Side-chain requirements of a nanobody directed at an Amycolatopsis PASTA domain

The site considered here, on a PASTA domain-containing protein from Amycolatopsis, posed a problem of mixed chemistry. Its exposed leucine, proline and tryptophan side chains offered nonpolar surface, but lay among aspartates, arginines and backbone groups that are costly to strip of water. A binder had to cover the former while leaving the latter either solvated or suitably paired.

Target sequence, possibly a single domain of the protein: MAKDNVSRKLNYGGSRQPVPKLVGLTAESALAASARAGVPVVAAGPGDDPRPLLAEHGTVVRQHPEAGHPLGLSNWVMVWTEQNGASEQEAPRVEGSE

Starting nanobody (VHH): QVQLVESGGGLVQAGGSLRLSCTASGRTSDIGPMAWFRQAPGKERDRVSAISRSSAYIWYHDSVKGRFTISRDNAKNTVYLQMNSLKPEDTAVYYCAALARSPSNGLKFEDYWGQGTQVTVSS

Co-folded model of the target and the binder:
Amino acid sequence: MAKDNVSRKLNYGGSRQPVPKLVGLTAESALAASARAGVPVVAAGPGDDPRPLLAEHGTVVRQHPEAGHPLGLSNWVMVWTEQNGASEQEAPRVEGSE
Amino acid sequence: QVQLVESGGGLVQAGGSLRLSCTASGRTSDIGPMAWFRQAPGKERDRVSAISRSSAYIWYHDSVKGRFTISRDNAKNTVYLQMNSLKPEDTAVYYCAALARSPSNGLKFEDYWGQGTQVTVSS
């Protein structure tokens, strides 16, 4: 193939479905966005093995592939999620928007 | 850092079977999913099948579902593609691919590709 960067895009099988932007969304919103885009989404499990993404998994903080890129060789987008920050904290208030 | 070598291609009559193998060497502990792609003359390289490290997630292109089976043996660092009920339209160069974490940045992933193996299905 002619160029390395172009060859990497062609190596992904020419997928036309760009990965949606999921970073910053809740897992629930990410599930909805991936469904609208027709792009399968999975959560990162131990050793980065895929597992089902569940609505209660918190906020997406990282994704692979990045938004706007074609799907990679695995045919799914993987997300990493975090709950309320890095450590246990005071219980959030139940009222209103969080 | 990761090398992939495919084998098992060849010439077969329609309706026949072939089994492709792809063996990884190098930094194989960093490999997650592995996949098979194929490229027919004048066409883009297309996805055929993918398998997660644990084999818990497997995907097939609709055109091969029911005829092809992907599997992997992590002790041998090998992924297989069993191809049954082959058709002339399956004729292509088949490529093995793997996604692995970058050794310099564990938050990044790198794609590795084999050299390809020719599969020719005659009518």

Residues are numbered sequentially along each chain, not by an antibody scheme. All structures, and every gain, loss or lack of change described, were estimated by computation rather than measured.

In the starting model, the binder's CDR2 lay along the target's D49–R51 strand and W76, while CDR3 reached target D48, R62, H64 and W80. Framework and loop residues together surrounded target L73. Each variant was made from, and compared with, the best design so far.

(1) The first variant combined S54R and Y57H in CDR2 with R101Y and L107I in CDR3. S54 had hydrogen-bonded to target D49, and Y57 had covered target V42, P50, R51 and W76. R101 had formed a salt bridge with target D48, and L107 had met target R62 through packing and a backbone hydrogen bond. The predicted bond with the target was far weaker than in the starting design. No reliable binding mode emerged, so no edit could be singled out, and none was retained.

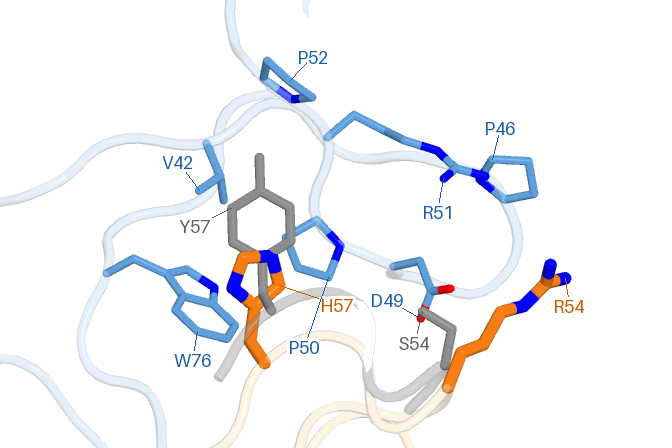
Y57H and S54R near target D49, P50, R51 and W76, with old side chains in gray, new ones in orange and target residues in blue. Throughout, dashed lines are the polar contacts of just the one model drawn; some don't hold up in repeat predictions, and the text doesn't count them.

(2) S54A and R101E altered the side chains that paired with target D49 and D48, respectively. Carrying both, the nanobody was predicted to be a much weaker binder, and the pair was discarded. The complex could not be modelled with confidence. Removing a hydroxyl from one aspartate while presenting a negative charge to its neighbour plausibly left this acidic patch unsatisfied.

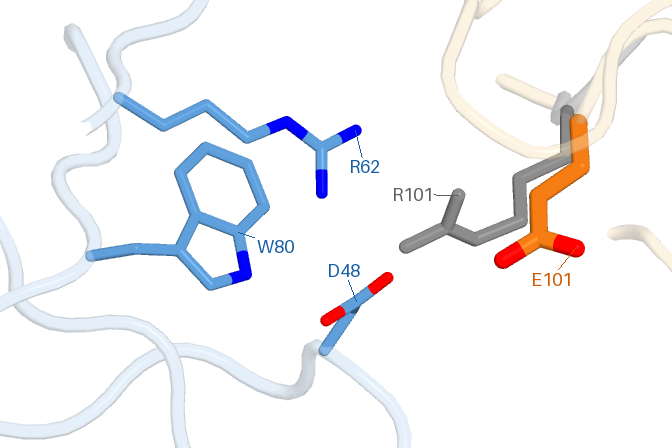
R101E with target D48, R62 and W80.

(3) A35I, R53H, L107W and D111L were tried together. A35 in CDR1 and D111 in CDR3 had both rested against target L73, while the backbones of R53 and L107 had bonded to target D49 and R62. Introduced into the binder, the edits severely compromised predicted affinity and were dropped. No dependable pose was found. Added bulk around L73 may have caused crowding, although the other edits could equally have been responsible.

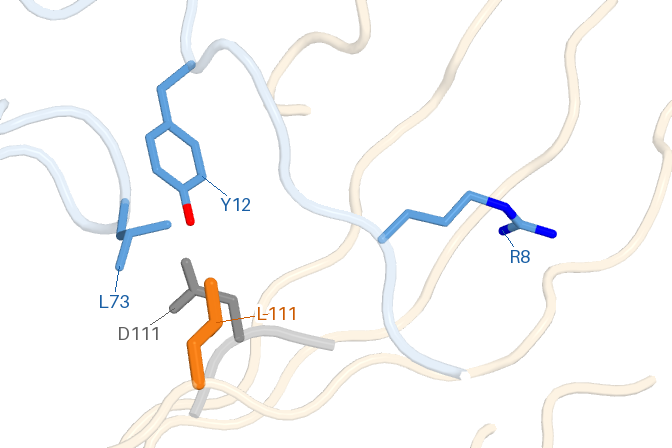
D111L with target R8, Y12 and L73.

(4) Y57T and W59M in CDR2 were joined by G106E and L107A in CDR3. Y57 had covered the target patch around P50, W59 had lain against target N75, G106 had grazed target R62, and L107 had held it. The variant's computed affinity decreased sharply, and it was set aside. T57 reached only P50 and W76, M59 had no persistent partner, and E106 and A107 scarcely met R62. Binder R47 and A97 gained contacts, but the smaller side chains at 57, 59 and 107 probably surrendered too much buried surface.

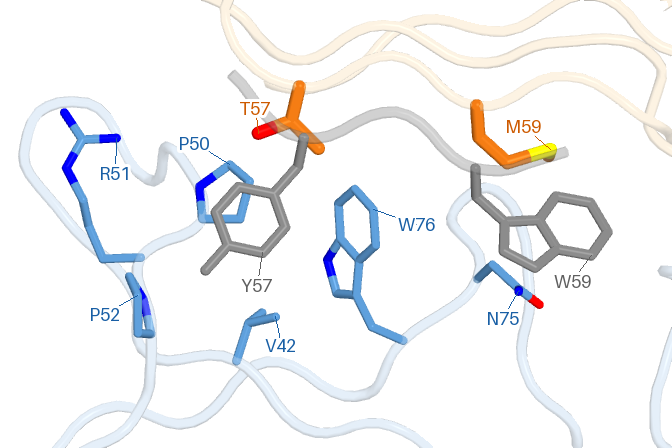
Y57T and W59M with target V42, P50, N75 and W76.

(5) S52F replaced a small CDR2 residue that sat against target P50 and W76. Compared with the starting design, it produced far looser predicted binding and was not kept. No credible complex resulted. Although a phenyl ring can pair well with proline or tryptophan, this position apparently lacked room for one.

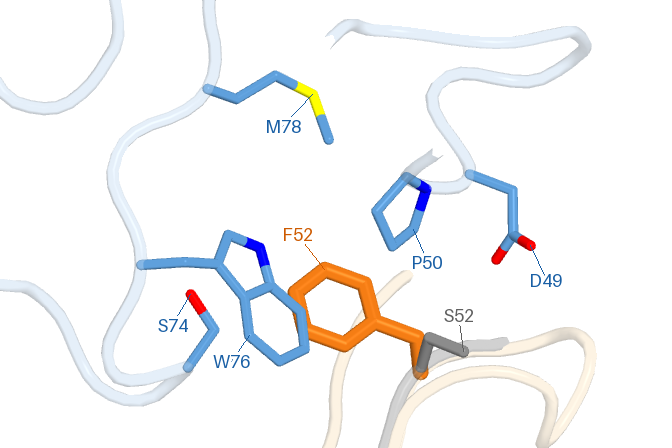
S52F, superimposed on the earlier design's pose, with target D49, P50, S74 and W76.

(6) Y57F removed the hydroxyl from the ring covering the target's P50 patch, and L107Y replaced the leucine against target R62. In this variant, the modelled bond with the target was about as strong as before, so the starting design stood. F57 kept the tyrosine's partners and added target P52, while Y107 preserved both the packing and the backbone bond to R62. The hydroxyl at 57 therefore seemed dispensable.

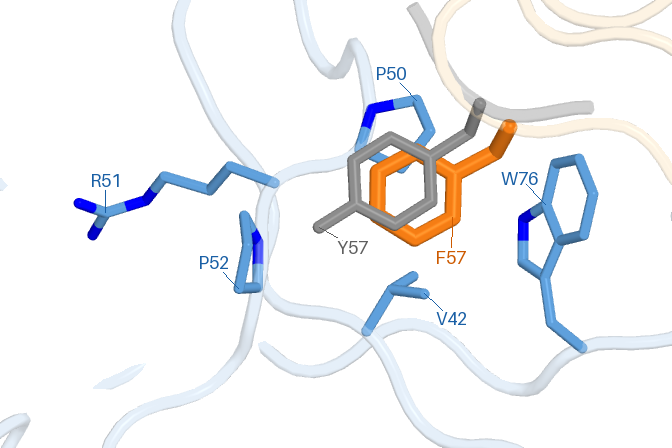
Y57F with target V42, P50, R51, P52 and W76.

(7) G32R placed a long, basic side chain at a CDR1 position that had made no lasting target contact. Carrying it, the nanobody was predicted to be a stronger binder, and it became the best design so far. R32 hydrogen-bonded to the backbone of target G47. Binder Y57 also reached target P52, and binder R101 no longer lay close to the like charge of target R62. The gain probably came from the added bond, perhaps helped by a positive charge near target D48.

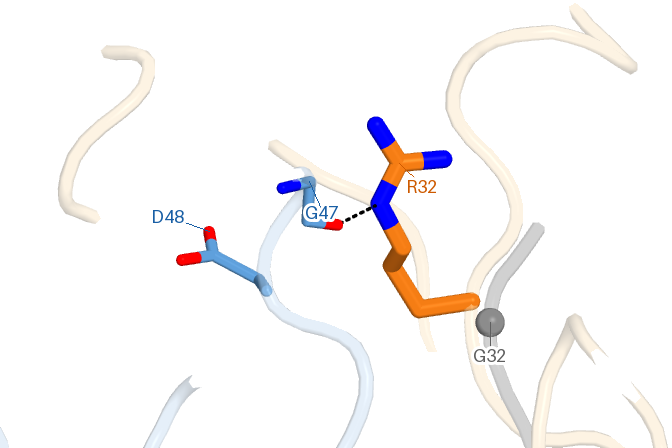
G32R with target G47 and D48.

(8) P33D changed a CDR1 proline that now touched only target S74, and L107R changed the CDR3 leucine against target R62. Introduced together, they improved predicted affinity, and both were carried forward. D33 packed against target S74 and W76 and hydrogen-bonded to both, as suits a carboxylate facing hydroxyl and indole donors. R107 kept the leucine's contacts but brought a like charge near R62. The new bonds made D33 the likelier contributor, although it was never tested alone.

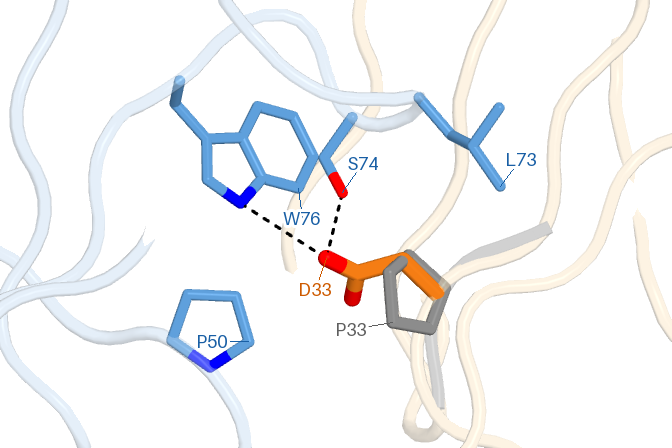
P33D with target P50, L73, S74 and W76.

(9) N105S shortened a CDR3 residue that had no regular partner on the target. The variant's predicted affinity was essentially maintained, and the edit was not adopted. Serine was similarly unengaged, as would be expected of a position outside the interface.

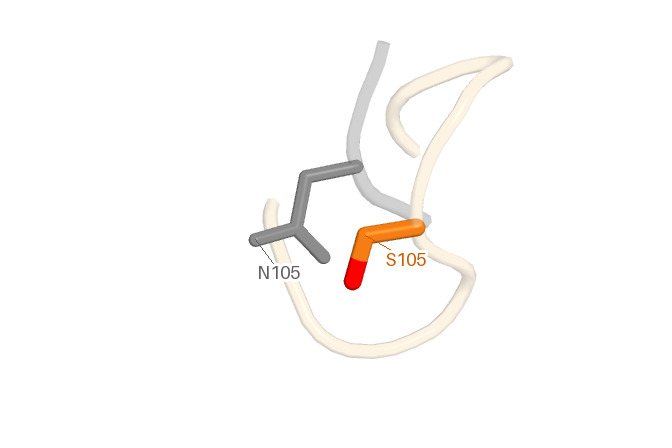
N105S, with no target residue near enough to be drawn.

(10) R101Y, now made alone, replaced the CDR3 arginine that formed the salt bridge with target D48. It produced roughly equivalent binding in the model, and R101 stayed. Y101 hydrogen-bonded to D48 and packed against it, while binder F37 lost contact with target Y12. A neutral donor could apparently stand in for the charge, which suggested that R101Y alone did not explain the first variant.

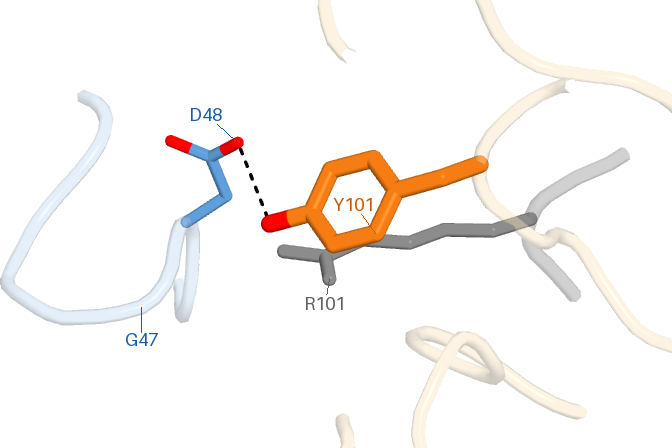
R101Y with target G47 and D48.

(11) S52G, S55G and Y57I in CDR2 were combined with N105S. S52 had adjoined target P50 and W76, and Y57 had spanned target V42, P50, R51, P52 and W76, whereas S55 and N105 had been unengaged. The predicted bond with the target was stronger than in the best design so far, and all four edits were retained. I57 kept every partner of the tyrosine, G52 only brushed target D49, P50 and W76, and positions 55 and 105 remained free. Since N105S alone had been neutral, the CDR2 edits were the probable source. The glycines may have let the loop settle more closely, but the contacts did not explain the gain.

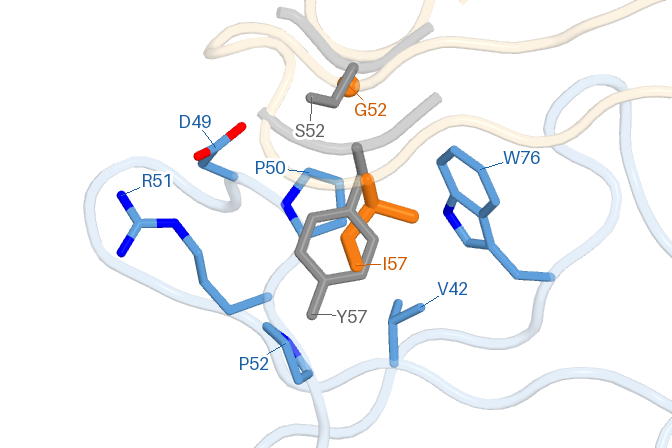
Y57I and S52G with target V42, D49, P50, P52 and W76.

(12) R107S shortened the arginine that lay against target R62, bonded to it through the backbone and shared its charge. Carrying this edit, the nanobody was predicted to bind about as well as the best design so far, which remained in place. S107 kept the backbone bond but lost both the packing and the repulsion, changes that may have cancelled. Elsewhere, binder E44 formed a salt bridge with target R16, and binder R47 bonded to the backbone of target G13.

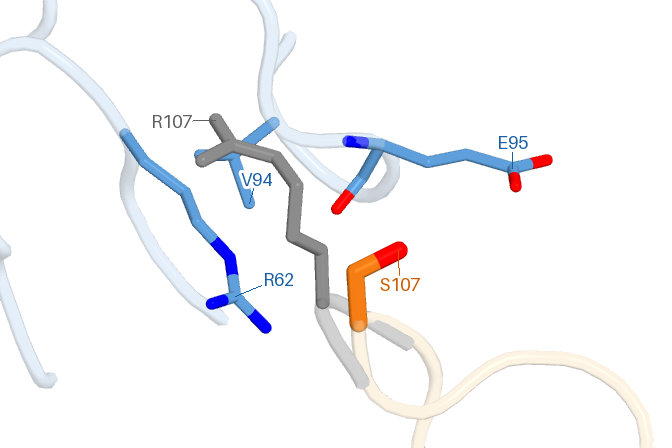
R107S with target R62, V94 and E95.

(13) I57V, W59L, R101Y and F109Y came together. I57 had covered the target's P50 patch, W59 had lain on target N75 and W76, R101 had paired with target D48, and F109 had rested on target H64 and W80. Introduced into the binder, the set greatly compromised computed affinity and was rejected. V57 lost target P52, although L59 added target P40. Y109 left H64 and W80, Y101 now had no stable partner, and binder R32 and R107 lost their bonds to target G47 and R62. CDR3 appeared to have disengaged, possibly because the new hydroxyl at 109 was poorly accommodated, but that edit was not isolated.

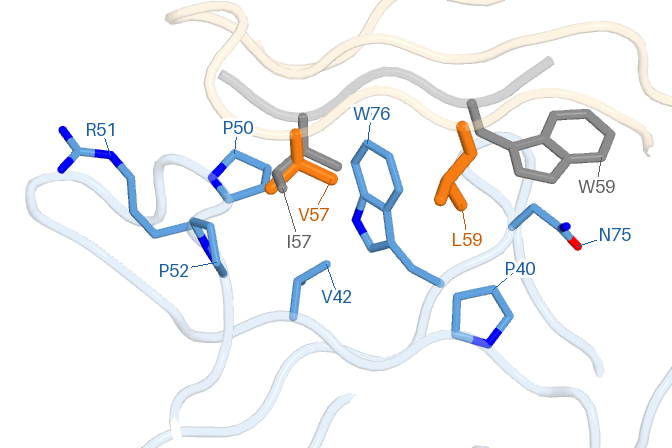
I57V and W59L with target P40, V42, P52, N75 and W76.

(14) G52W and S54R enlarged two CDR2 residues. The glycine had skirted target D49, P50 and W76, and the serine had hydrogen-bonded to D49. The variant's predicted affinity fell steeply, and neither edit was kept. The binder could not be placed reliably. As with S52F, crowding at 52 was a likely cause, and arginine at 54, though opposite in charge to D49, may have been too long to replace serine.

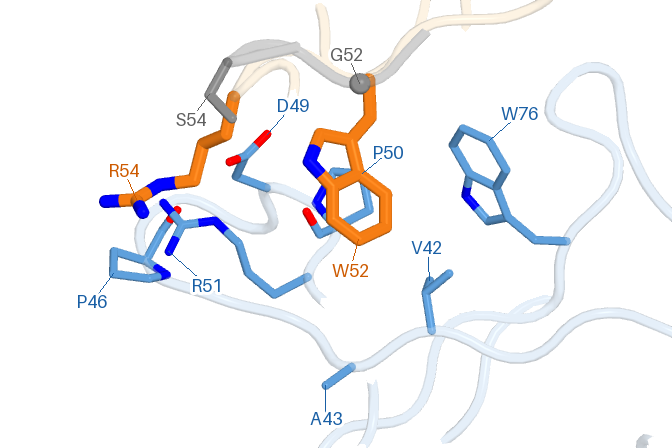
G52W and S54R, superimposed on the earlier design's pose, with target D49, P50, R51 and W76.

(15) D33Y, S54N, R107M and F109K affected all three CDRs. D33 had bonded to target S74 and W76, S54 to target D49, and R107 to target R62, while F109 had packed against target H64 and W80. Compared with the best design so far, the edits produced much looser predicted binding and were abandoned. No trustworthy pose remained. Losing the carboxylate at 33 or putting a charge on the aromatic patch might each have been costly, but the effects could not be separated.

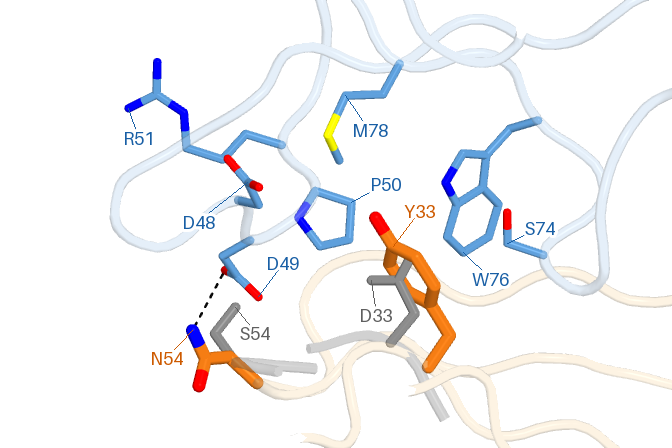
D33Y and S54N with target D49, P50, S74 and W76.

(16) A56V enlarged a CDR2 residue in marginal contact with target D49, P50 and R51. In this variant, the predicted bond with the target was about as strong as before, and alanine was kept. V56 packed against R51, but this presumably peripheral contact added little.

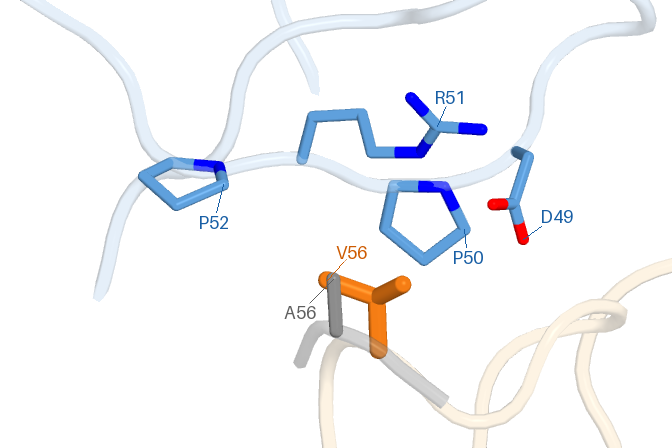
A56V with target D49, P50, R51 and P52.

The best design overall was variant 11, which carried G32R, P33D, S52G, S55G, Y57I, N105S and L107R. Its interface was modelled with confidence, and it was predicted to bind far better than the starting nanobody.

Final sequence: QVQLVESGGGLVQAGGSLRLSCTASGRTSDIRDMAWFRQAPGKERDRVSAIGRSGAIIWYHDSVKGRFTISRDNAKNTVYLQMNSLKPEDTAVYYCAALARSPSSGRKFEDYWGQGTQVTVSS

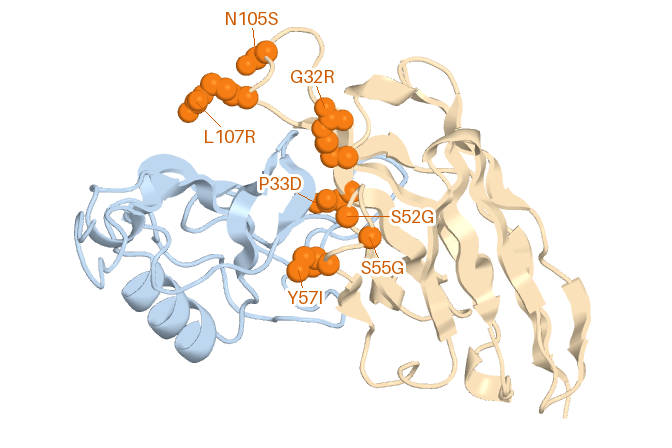
The final complex, with the target in pale blue, the binder in pale orange and side chains that differ from the start as orange spheres.

Taken together, the predictions favored a binder that met the target's polar groups with matched partners. These were arginine at binder position 32 for the backbone of target G47, aspartate at 33 for target S74 and W76, and a donor at 101, preferably arginine given tyrosine's inconsistent contact, for target D48. Serine at 54 served target D49, and every variant replacing it fared badly, though always alongside other edits. Position 107 accepted several side chains where its backbone bond to target R62 survived.

For packing, the predictions favored glycine or serine at binder position 52, and isoleucine or a phenyl-type ring at 57 to span target V42, P50–P52 and W76. The better designs also kept W59 against target N75, F109 against target H64 and W80, framework R47 bonded to the target's L71–G72 backbone, and A35, F37, L99 and D111 around target L73. The clearest thing to avoid was bulk at 52. On weaker evidence from combined edits, the predictions also disfavored an acid at 101, side chains smaller than isoleucine at 57, added polarity at 109 and larger residues crowding L73.